The starting design was an 81-residue minibinder that sat with two helices against a PhnB-like domain-containing protein from Pseudomonadota, covering several strands and the loops beside them. All structures and outcomes described here were computed, and none of the judgements about binding was tested by experiment.

Target sequence: MQVEAYLTFAGNCEEALKFYERCLDGRIVALFRYEGSPMDNEQLPPDWKSRVMHATFDAGGTRFMASDGMPGQPAPHYAGFAMSVNIPRDKTLAKQAFNALAEGGQVAVPFEKAFWGAHFGMLTDKFGVPWMVNSED

Starting binder sequence: GKPIDKTEAKHLLKLALDYYEWLTGIDLSGVSFRIDDDDIVIITANGHTESFDLNDYEDEDKELFKMMSDFIKRLEKLLAQ

Folding the sequences together gives this model.
């Protein structure tokens, strides 16, 4: 049994995943567009052909999935959760990841040493995805 | 040449099911599917089942699309009963 995140974007999934490749030194493992898929028929809106039907992203040996959803689904709204990046024993790399993810977004908690001893920060990235970054010694 | 990731297959087949429901307006709440320990996809609707072997497909775009299409064909067969 594995539990994995699935992130839905509003048509900019590929842009977001390429951003995460840079921020997290990650890799898009798979990316399938609507074009050429079984869903690519006369009812598919033309602007959906280039959208991401399904993708898998890996960083640090863990993965999450993502897509641009389906036609007729409401735009995503993220609340009450966060993605967490854990980079133990390397607070410099963790700060670099935090600053990169925060580019064009908003810092909620600056990346600093917390009262419990770890370095910790919180942000919402420019795609509206909330993140935490942790580094414990 | 590589086997399809079972987790990826589940998500792609779920997507195919949801898209078919959206496209056709047919209520598919009574339809279910699972992938067993032998990588057999088992689809249940209207008290009937259809199945296919996930291992008949390779992990590449064209094969994954064929798998999704074959799933929809079997679903349509079940819905016609």
């Amino acid at each position: 049994m594995q539990v994995e995140a699935y992130l839905t974007f509003a048509g900019n999934c590929e842009e977001a995943l390429k951003f995460y490749e840079r921020c997290l030194d990650g890799r898009i493992v798979a990316l399938f567009r609507y074009e050429g898929s079984p869903m690519d028929n006369e009812q598919l809106p033309p602007d959906w052909k280039s959208r991401v039907m399904h993708a898998t992203f890996d960083a640090g040996g863990t993965r999450f999935m993502a897509s641009d959803g389906m036609p007729g689904q409401p735009a995503p709204h993220y609340a009450g959760f966060a993605m967490s990046v854990n980079i133990p024993r390397d607070k410099t790399l963790a700060k670099q990841a935090f600053n990169a993810l925060a580019e064009g977004g908003q810092v909620a908690v600056p990346f600093e040493k917390a009262f419990w001893g770890a370095h910790f920060g919180m942000l919402t990235d420019k795609f509206g995805v909330p993140w935490m970054v942790n580094s414990e010694d | 040449g590589k086997p399809i990731d079972k987790t990826e297959a589940k998500h792609l087949l779920k997507l195919a099911l949801d898209y078919y429901e959206w496209l056709t307006g047919i209520d598919l709440s009574g339809v279910s599917f699972r992938i067993d320990d032998d990588d057999i996809v088992i689809i249940t609707a209207n008290g009937h089942t259809e199945s296919f072997d996930l291992n008949d497909y390779e992990d590449e775009d064209k094969e994954l699309f064929k798998m999704m299409s074959d799933f929809i064909k079997r679903l349509e067969k079940l819905l016609a009963q």

Just before the first helix, binder Asp5 formed a salt bridge with target Arg63. The helix then crossed the target's strands, placing Thr7 against target Met65, Glu8 and Leu12 against target His54, and His11 among target Tyr6, His54 and Met65. Further along, binder Leu15 met target Met53 and Met70, and binder Asp18 also touched Met70. Binder Tyr19 and Trp22 lay against target Met39 and Pro71, respectively, each hydrogen bonding to its partner's backbone, while binder Leu23 reached target Gln43.

From the second helix, binder Asp61 and Leu64 rested on target Phe32. Binder Phe65 covered the target loop at Gly36, Ser37 and Pro38, and binder Met68 met target Pro38, Met39 and Met53. Each trial edited the binder and was compared with the best design up to that point, called the parent.

The first trial combined p.Glu8Asn and p.Tyr19Leu in the first helix, and predicted binding was essentially unchanged. Asn8 hydrogen bonded to target His54 and Arg63. Leu19 gave up the bond to the backbone of target Met39 but nestled among target Tyr34, Met39, Met70 and Pro71. Gains and losses may have balanced, and neither edit was kept.

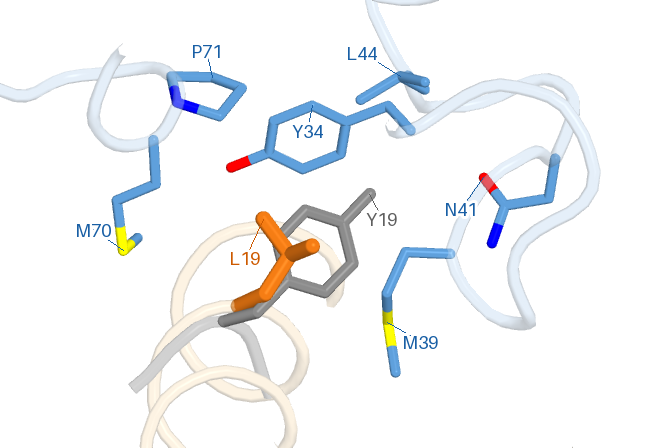
The p.Tyr19Leu edit, with the old side chain in gray, the new one in orange, and target residues including Tyr34, Met39, Met70 and Pro71 in blue. Dashes in these pictures mark polar contacts in a single prediction; only those that persist from model to model count as bonds in the text.

With p.Thr7Asp and p.Leu15Val, the modelled interface deteriorated. The variant could not be placed reliably on the target, so its contacts were unknown. A charge beside target Met65 may have been unwelcome, or the shorter valine, which also suits helices less well, may have fallen short of target Met53 and Met70.

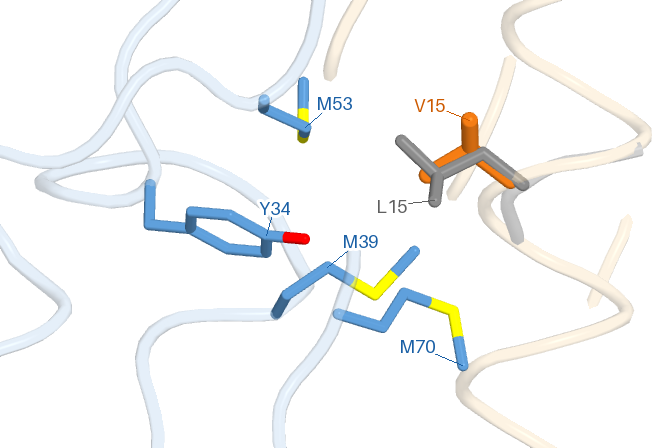
The p.Leu15Val edit, laid onto the parent's pose, near target Tyr34, Met39, Met53 and Met70.

In the second helix, p.Phe65Arg was predicted to weaken binding. The phenylalanine had presented a flat, nonpolar face to target Gly36, Ser37 and Pro38. A flexible, charged arginine was probably a poor substitute against this loop, although no dependable pose emerged to show it.

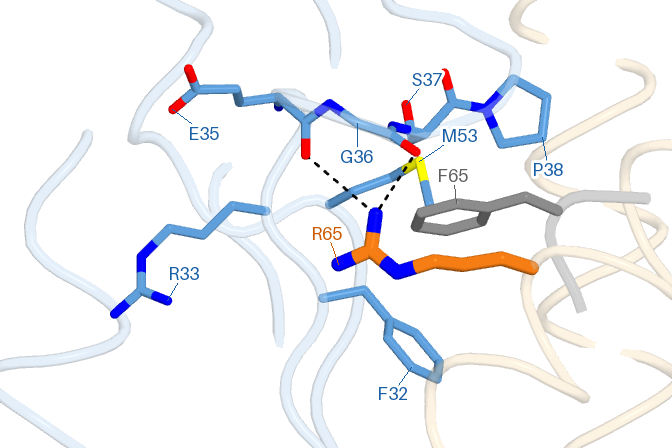
The p.Phe65Arg edit beside target Phe32, Gly36, Ser37 and Pro38.

The fourth trial, p.Asp61Leu, came out level with the parent in the prediction. Leucine touched target Phe32 from the second helix, as aspartate had, while binder Met68 lost contact with target Pro38. A more hydrophobic partner for the aromatic ring brought no evident net benefit, and the parent was retained.

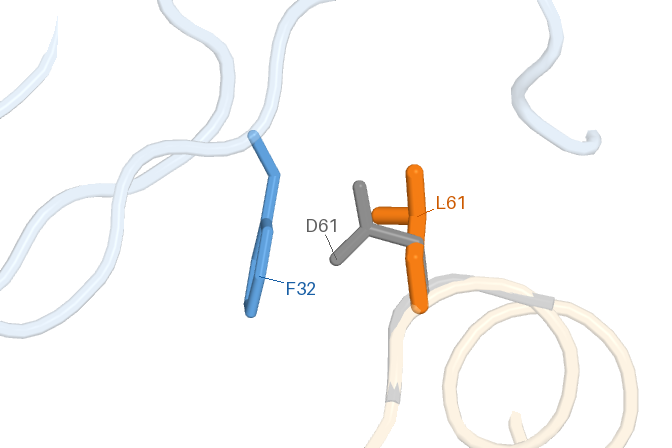
The p.Asp61Leu edit next to target Phe32.

Pairing p.Glu8Arg with p.Tyr19Asn was expected to reduce affinity, and it left the binder's placement uncertain. Arginine reversed the charge beside target His54, possibly within range of the positive target Arg63. Asparagine removed the ring that had covered target Met39 and was probably too short to reach its backbone. Either edit could have been responsible.

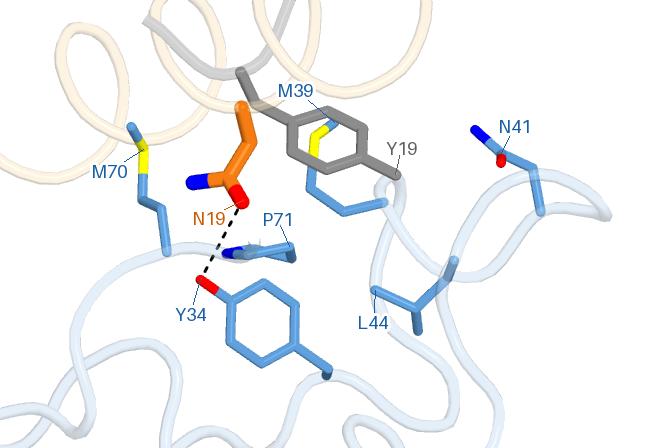
The p.Tyr19Asn edit among target Tyr34, Met39, Asn41, Leu44, Met70 and Pro71.

The modelled interaction got weaker with p.Asp5Asn and p.Asp18Met. Neutral asparagine could not preserve the salt bridge from the binder's loop to target Arg63, which offered a plausible explanation. However, methionine also put a longer side chain where the first helix met target Met70, and with no single edits or reliable complex to examine, the effects could not be separated.

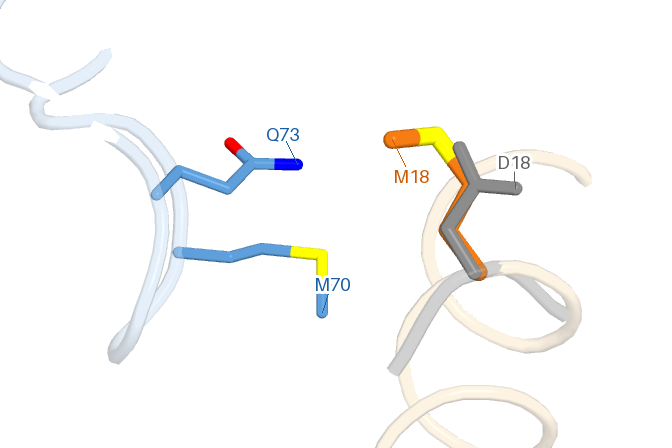
The p.Asp18Met edit with target Met70 and Gln73.

The seventh trial, p.Lys14Tyr with p.Phe65Asn, came out behind in the prediction. Lys14, in the first helix, had made no consistent contact, whereas Phe65 had covered the target loop from Gly36 to Pro38. No convincing binding mode was found. Loss of the ring was the likelier cause, given the earlier arginine result, though the new tyrosine may have contributed.

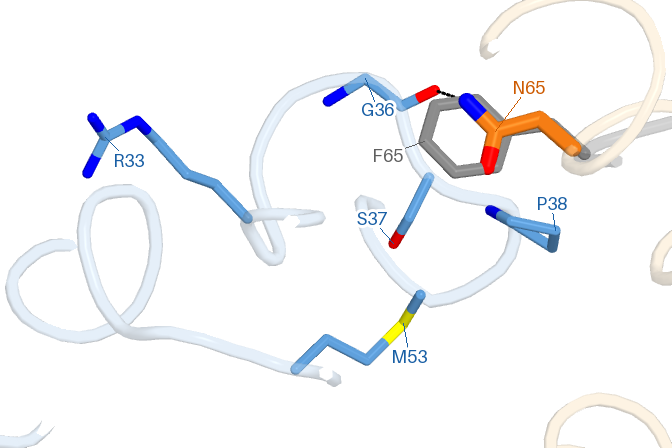
The p.Phe65Asn edit near target Arg33, Gly36, Ser37, Pro38 and Met53.

Together, p.Leu15Asn and p.Tyr19Met were predicted to weaken binding. The former put a polar amide where leucine had met target Met53 and Met70, and the latter removed both the ring and the hydroxyl that had engaged target Met39. The variant's pose was unresolved, but such a methionine-rich surface would probably offer little compensation for stripping water from an amide.

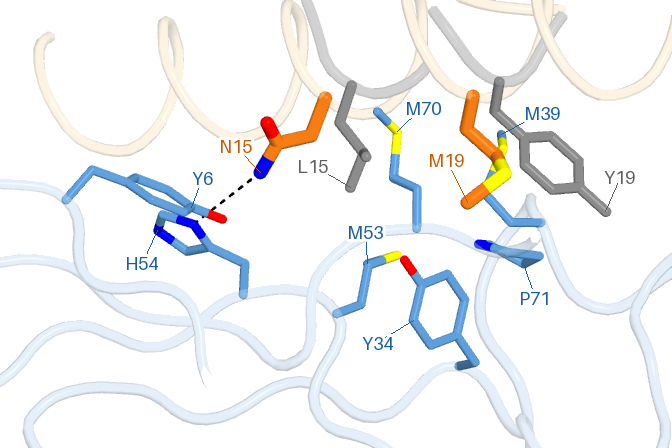
The p.Leu15Asn and p.Tyr19Met edits with target Tyr34, Met39, Met53, Met70 and Pro71.

After the single edit p.Leu12Ala, the modelled interface deteriorated. Leucine had extended from the first helix to target His54, and the alanine variant had no well-defined position on the target. Since alanine is readily accommodated in helices, the loss more likely reflected missing nonpolar bulk over the target's strands.

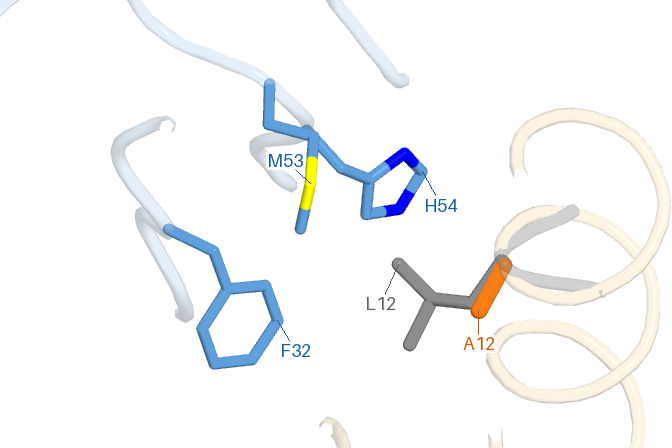
The p.Leu12Ala edit, superimposed on the parent's pose, with target Phe32, Met53 and His54.

In the tenth trial, p.Tyr19Phe left the modelled interaction about as strong as before. Removing the hydroxyl abolished the hydrogen bond to the backbone of target Met39, but the ring lay among target Tyr34, Met39, Leu44, Met70 and Pro71. This broader packing seemed to compensate, and the starting design remained the parent.

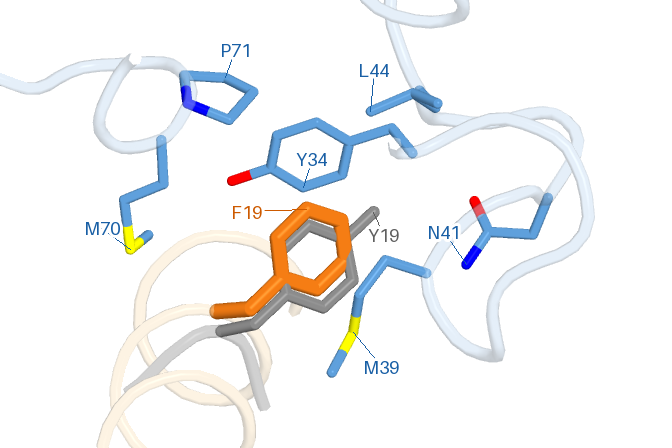
The p.Tyr19Phe edit among target Tyr34, Met39, Leu44, Met70 and Pro71.

The next edit, p.Ile72Tyr in the second helix, was predicted to strengthen binding. Isoleucine had made no lasting contact, whereas the longer tyrosine reached target Pro38. Aromatic rings stack favorably against proline, which may explain the gain. Binder Leu15 also picked up target Met39, and binder Trp22 met target Gly72. This variant became the parent.

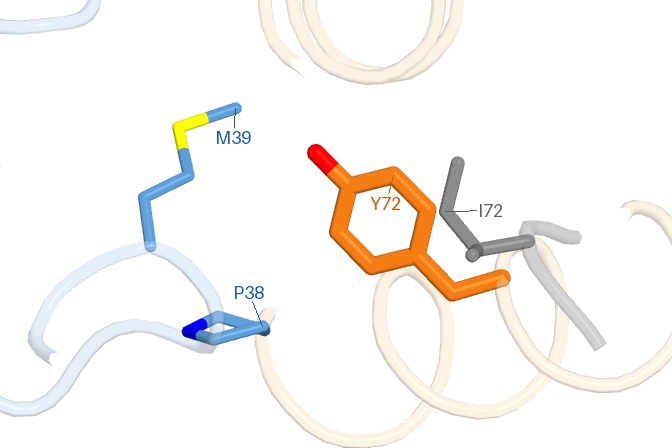
The p.Ile72Tyr edit beside target Pro38 and Met39.

On that background, p.Glu8Leu improved the modelled interface and was carried forward. Glu8 had rested on target Phe32 in this parent, and leucine instead lay against target His54. Binder Phe65 gained contact with target Phe32, while binder His11 lost target His54 and binder Asp61 drew away from Phe32. A nonpolar side chain may have suited the histidine ring, though the rearrangement made the cause hard to localize.

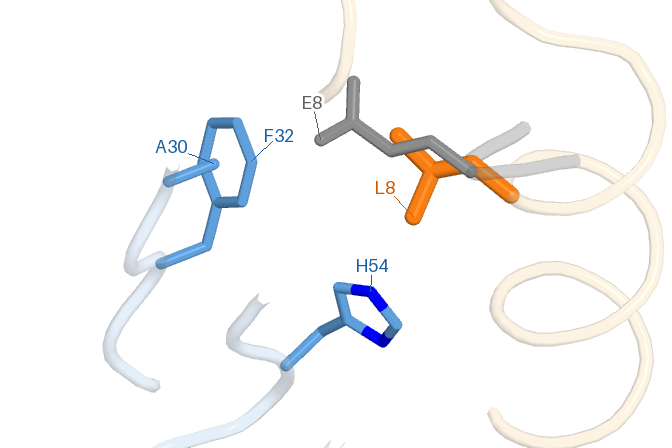
The p.Glu8Leu edit with target Ala30, Phe32 and His54.

The thirteenth trial joined p.Asp18Asn to p.Phe65Tyr and came out behind in the prediction. Asn18 still touched target Met70, and Tyr65 kept the phenylalanine's partners while adding a hydrogen bond to the backbone of target Arg33. The contacts therefore did not explain the result. Burial of the hydroxyl or loss of the aspartate's charge may have carried a cost.

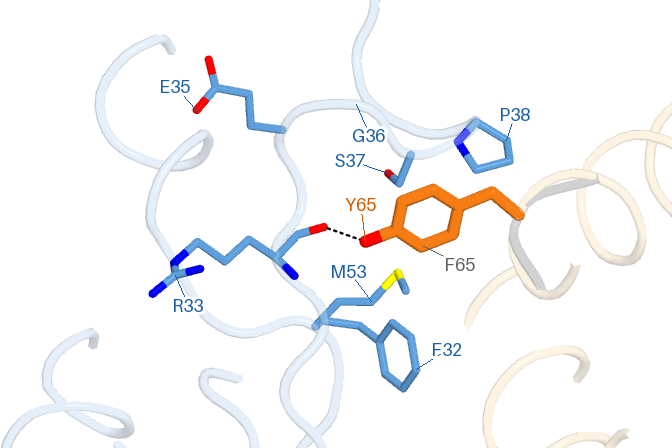
The p.Phe65Tyr edit near target Phe32, Arg33, Gly36, Ser37 and Pro38.

Introducing p.Asp61Thr was expected to reduce affinity. Both the old and new side chains only grazed target Phe32, and the differences appeared elsewhere. Binder His11 lost target Met65 and binder Leu12 lost target Met53, while binder Trp22 and Phe65 gained target Pro45 and Met53, respectively. Threonine, branched close to the backbone, may have disturbed the second helix enough to shift the binder.

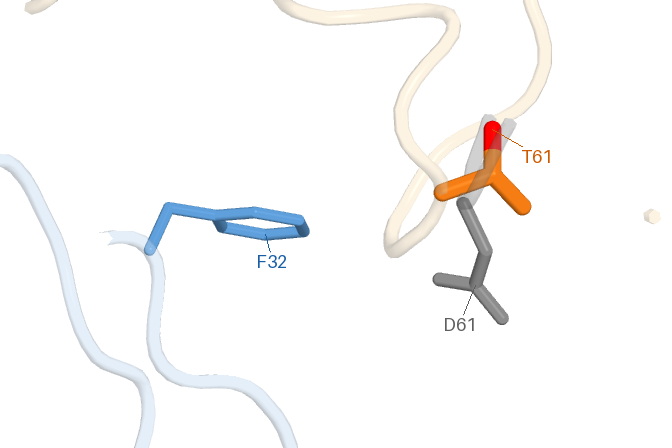
The p.Asp61Thr edit next to target Phe32.

At the far end of the first helix, p.Leu23Ser made no appreciable difference to predicted binding. Serine still touched target Gln43, suggesting that leucine's bulk was unnecessary beside this polar residue. Binder Tyr19 gained a hydrogen bond to target Asn41, and binder Leu8 and Trp22 reached target Phe32 and Gln43, respectively, but binder Leu12 lost target Met53. The parent stayed as it was.

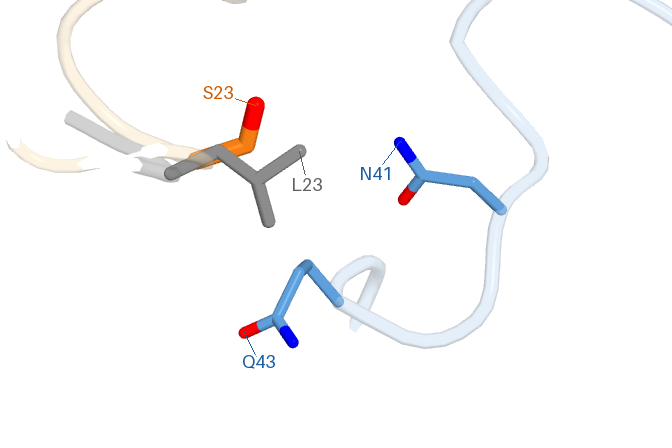
The p.Leu23Ser edit with target Asn41 and Gln43.

The sixteenth trial applied p.Tyr19Phe to the parent carrying Leu8 and Tyr72, and the modelled interaction got weaker. The backbone hydrogen bond to target Met39 was again lost, as was the contact of binder Leu12 with target Met53. Here tyrosine already touched target Met39, Leu44 and Pro71, so phenylalanine added only target Tyr34. With less packing to gain, the lost hydroxyl apparently went uncompensated, despite new second-helix contacts with target Phe32 and Met53.

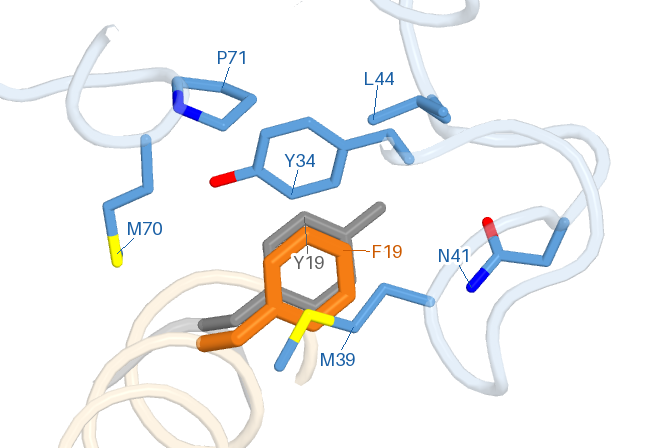
The p.Tyr19Phe edit with target Tyr34, Met39, Asn41, Leu44 and Pro71.

Combining p.Leu23Ser with p.Leu64Val was expected to enhance affinity, and both edits passed into the parent. Ser23 kept the contact with target Gln43, and Val64, in the second helix, kept that with target Phe32. Binder Leu8 gained target Phe32, binder His11 recovered target His54, and binder Tyr19 hydrogen bonded to target Asn41. Because serine alone had been neutral, the gain probably required valine, by itself or with serine, perhaps because a smaller side chain let the helices settle more closely.

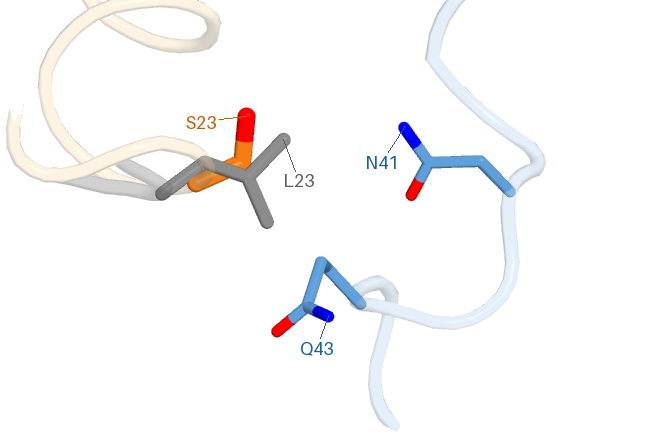
The p.Leu23Ser edit beside target Asn41 and Gln43.

With p.Leu8Glu and p.Asp61Glu, the modelled interface improved, and this variant became the parent. The restored Glu8 touched target Phe32 but gave up target His54, while Glu61 stayed on Phe32. Binder Asp5 regained its salt bridge with target Arg63, binder Thr7 returned to target Met65, and binder Leu12 reached target Phe32. Glutamate can lay its methylene groups against a ring while leaving its charge in water, which may have suited this site. Neither edit could be credited alone, particularly as leucine had earlier been preferred at position 8.

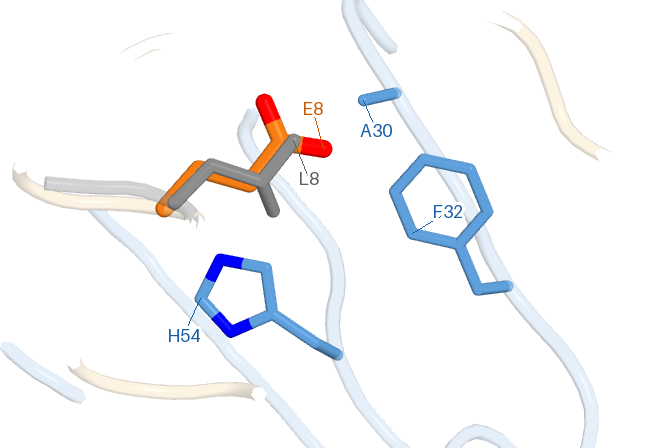
The p.Leu8Glu edit near target Ala30, Phe32 and His54.

The nineteenth trial, p.Leu15Phe with p.Ser69Gly, came out far behind in the prediction. Phe15 retained target Met39, Met53 and Met70 and added target Tyr34, but binder Glu8, His11 and Leu12 lost target Phe32, His54 and Met53, respectively. The larger ring may have levered the first helix away from the strands. In the second helix, Gly69 only brushed target Pro38, where serine had rested, and its flexibility may have added to the damage. Neither edit was kept.

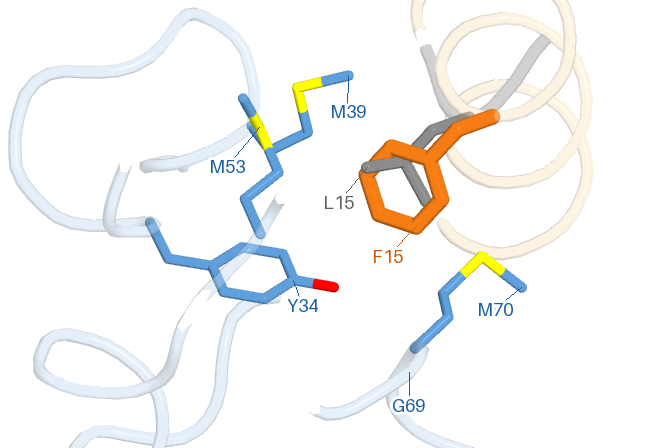
The p.Leu15Phe edit among target Tyr34, Met39, Met53 and Met70.

The best design overall was that of the eighteenth trial, which came out far ahead of the starting design in the prediction and had a confidently modelled interface. It carried p.Leu23Ser, p.Asp61Glu, p.Leu64Val and p.Ile72Tyr, with position 8 back at its original glutamate.

Final binder sequence: GKPIDKTEAKHLLKLALDYYEWSTGIDLSGVSFRIDDDDIVIITANGHTESFDLNDYEDEEKEVFKMMSDFYKRLEKLLAQ

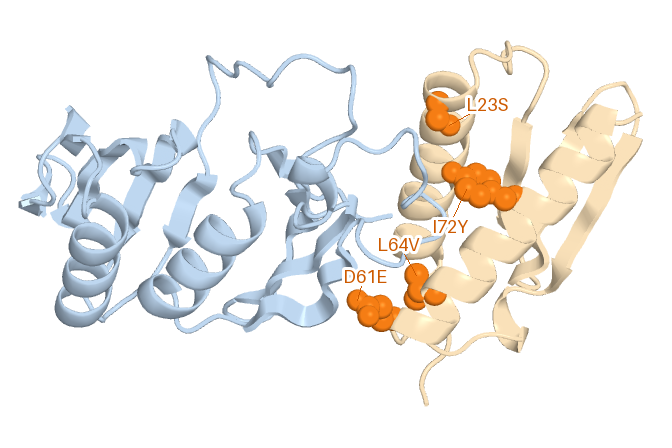
The whole final complex, with the target in pale blue, the binder in pale orange, and side chains that differ from the starting design as orange spheres.

Taken together, the predictions favored a first helix seated on the target's strands, with binder Asp5 paired to target Arg63, binder Thr7 and His11 against target Met65, and medium-sized nonpolar side chains at binder positions 12 and 15. These leucines covered target Phe32 and His54 and the patch formed by target Met39, Met53 and Met70. The target's loops were best served by aromatic residues: tyrosine at binder position 19, for packing and hydrogen bonds to target Met39, Asn41 and Leu44, and phenylalanine at 65 and tyrosine at 72 around target Pro38. Binder Trp22 and Met68 also lay in the interface but were never varied. Around target Phe32, the favored combination was valine at binder position 64 with glutamates at 8 and 61, and serine sufficed at 23.

The predictions argued against shrinking binder Leu12, placing threonine at 61 or arginine at 65, and removing the hydroxyl of Tyr19 once its ring was well packed. Smaller, polar or bulkier residues at 15, and asparagine or tyrosine at 65, were also disfavored, although they were only tried alongside other edits.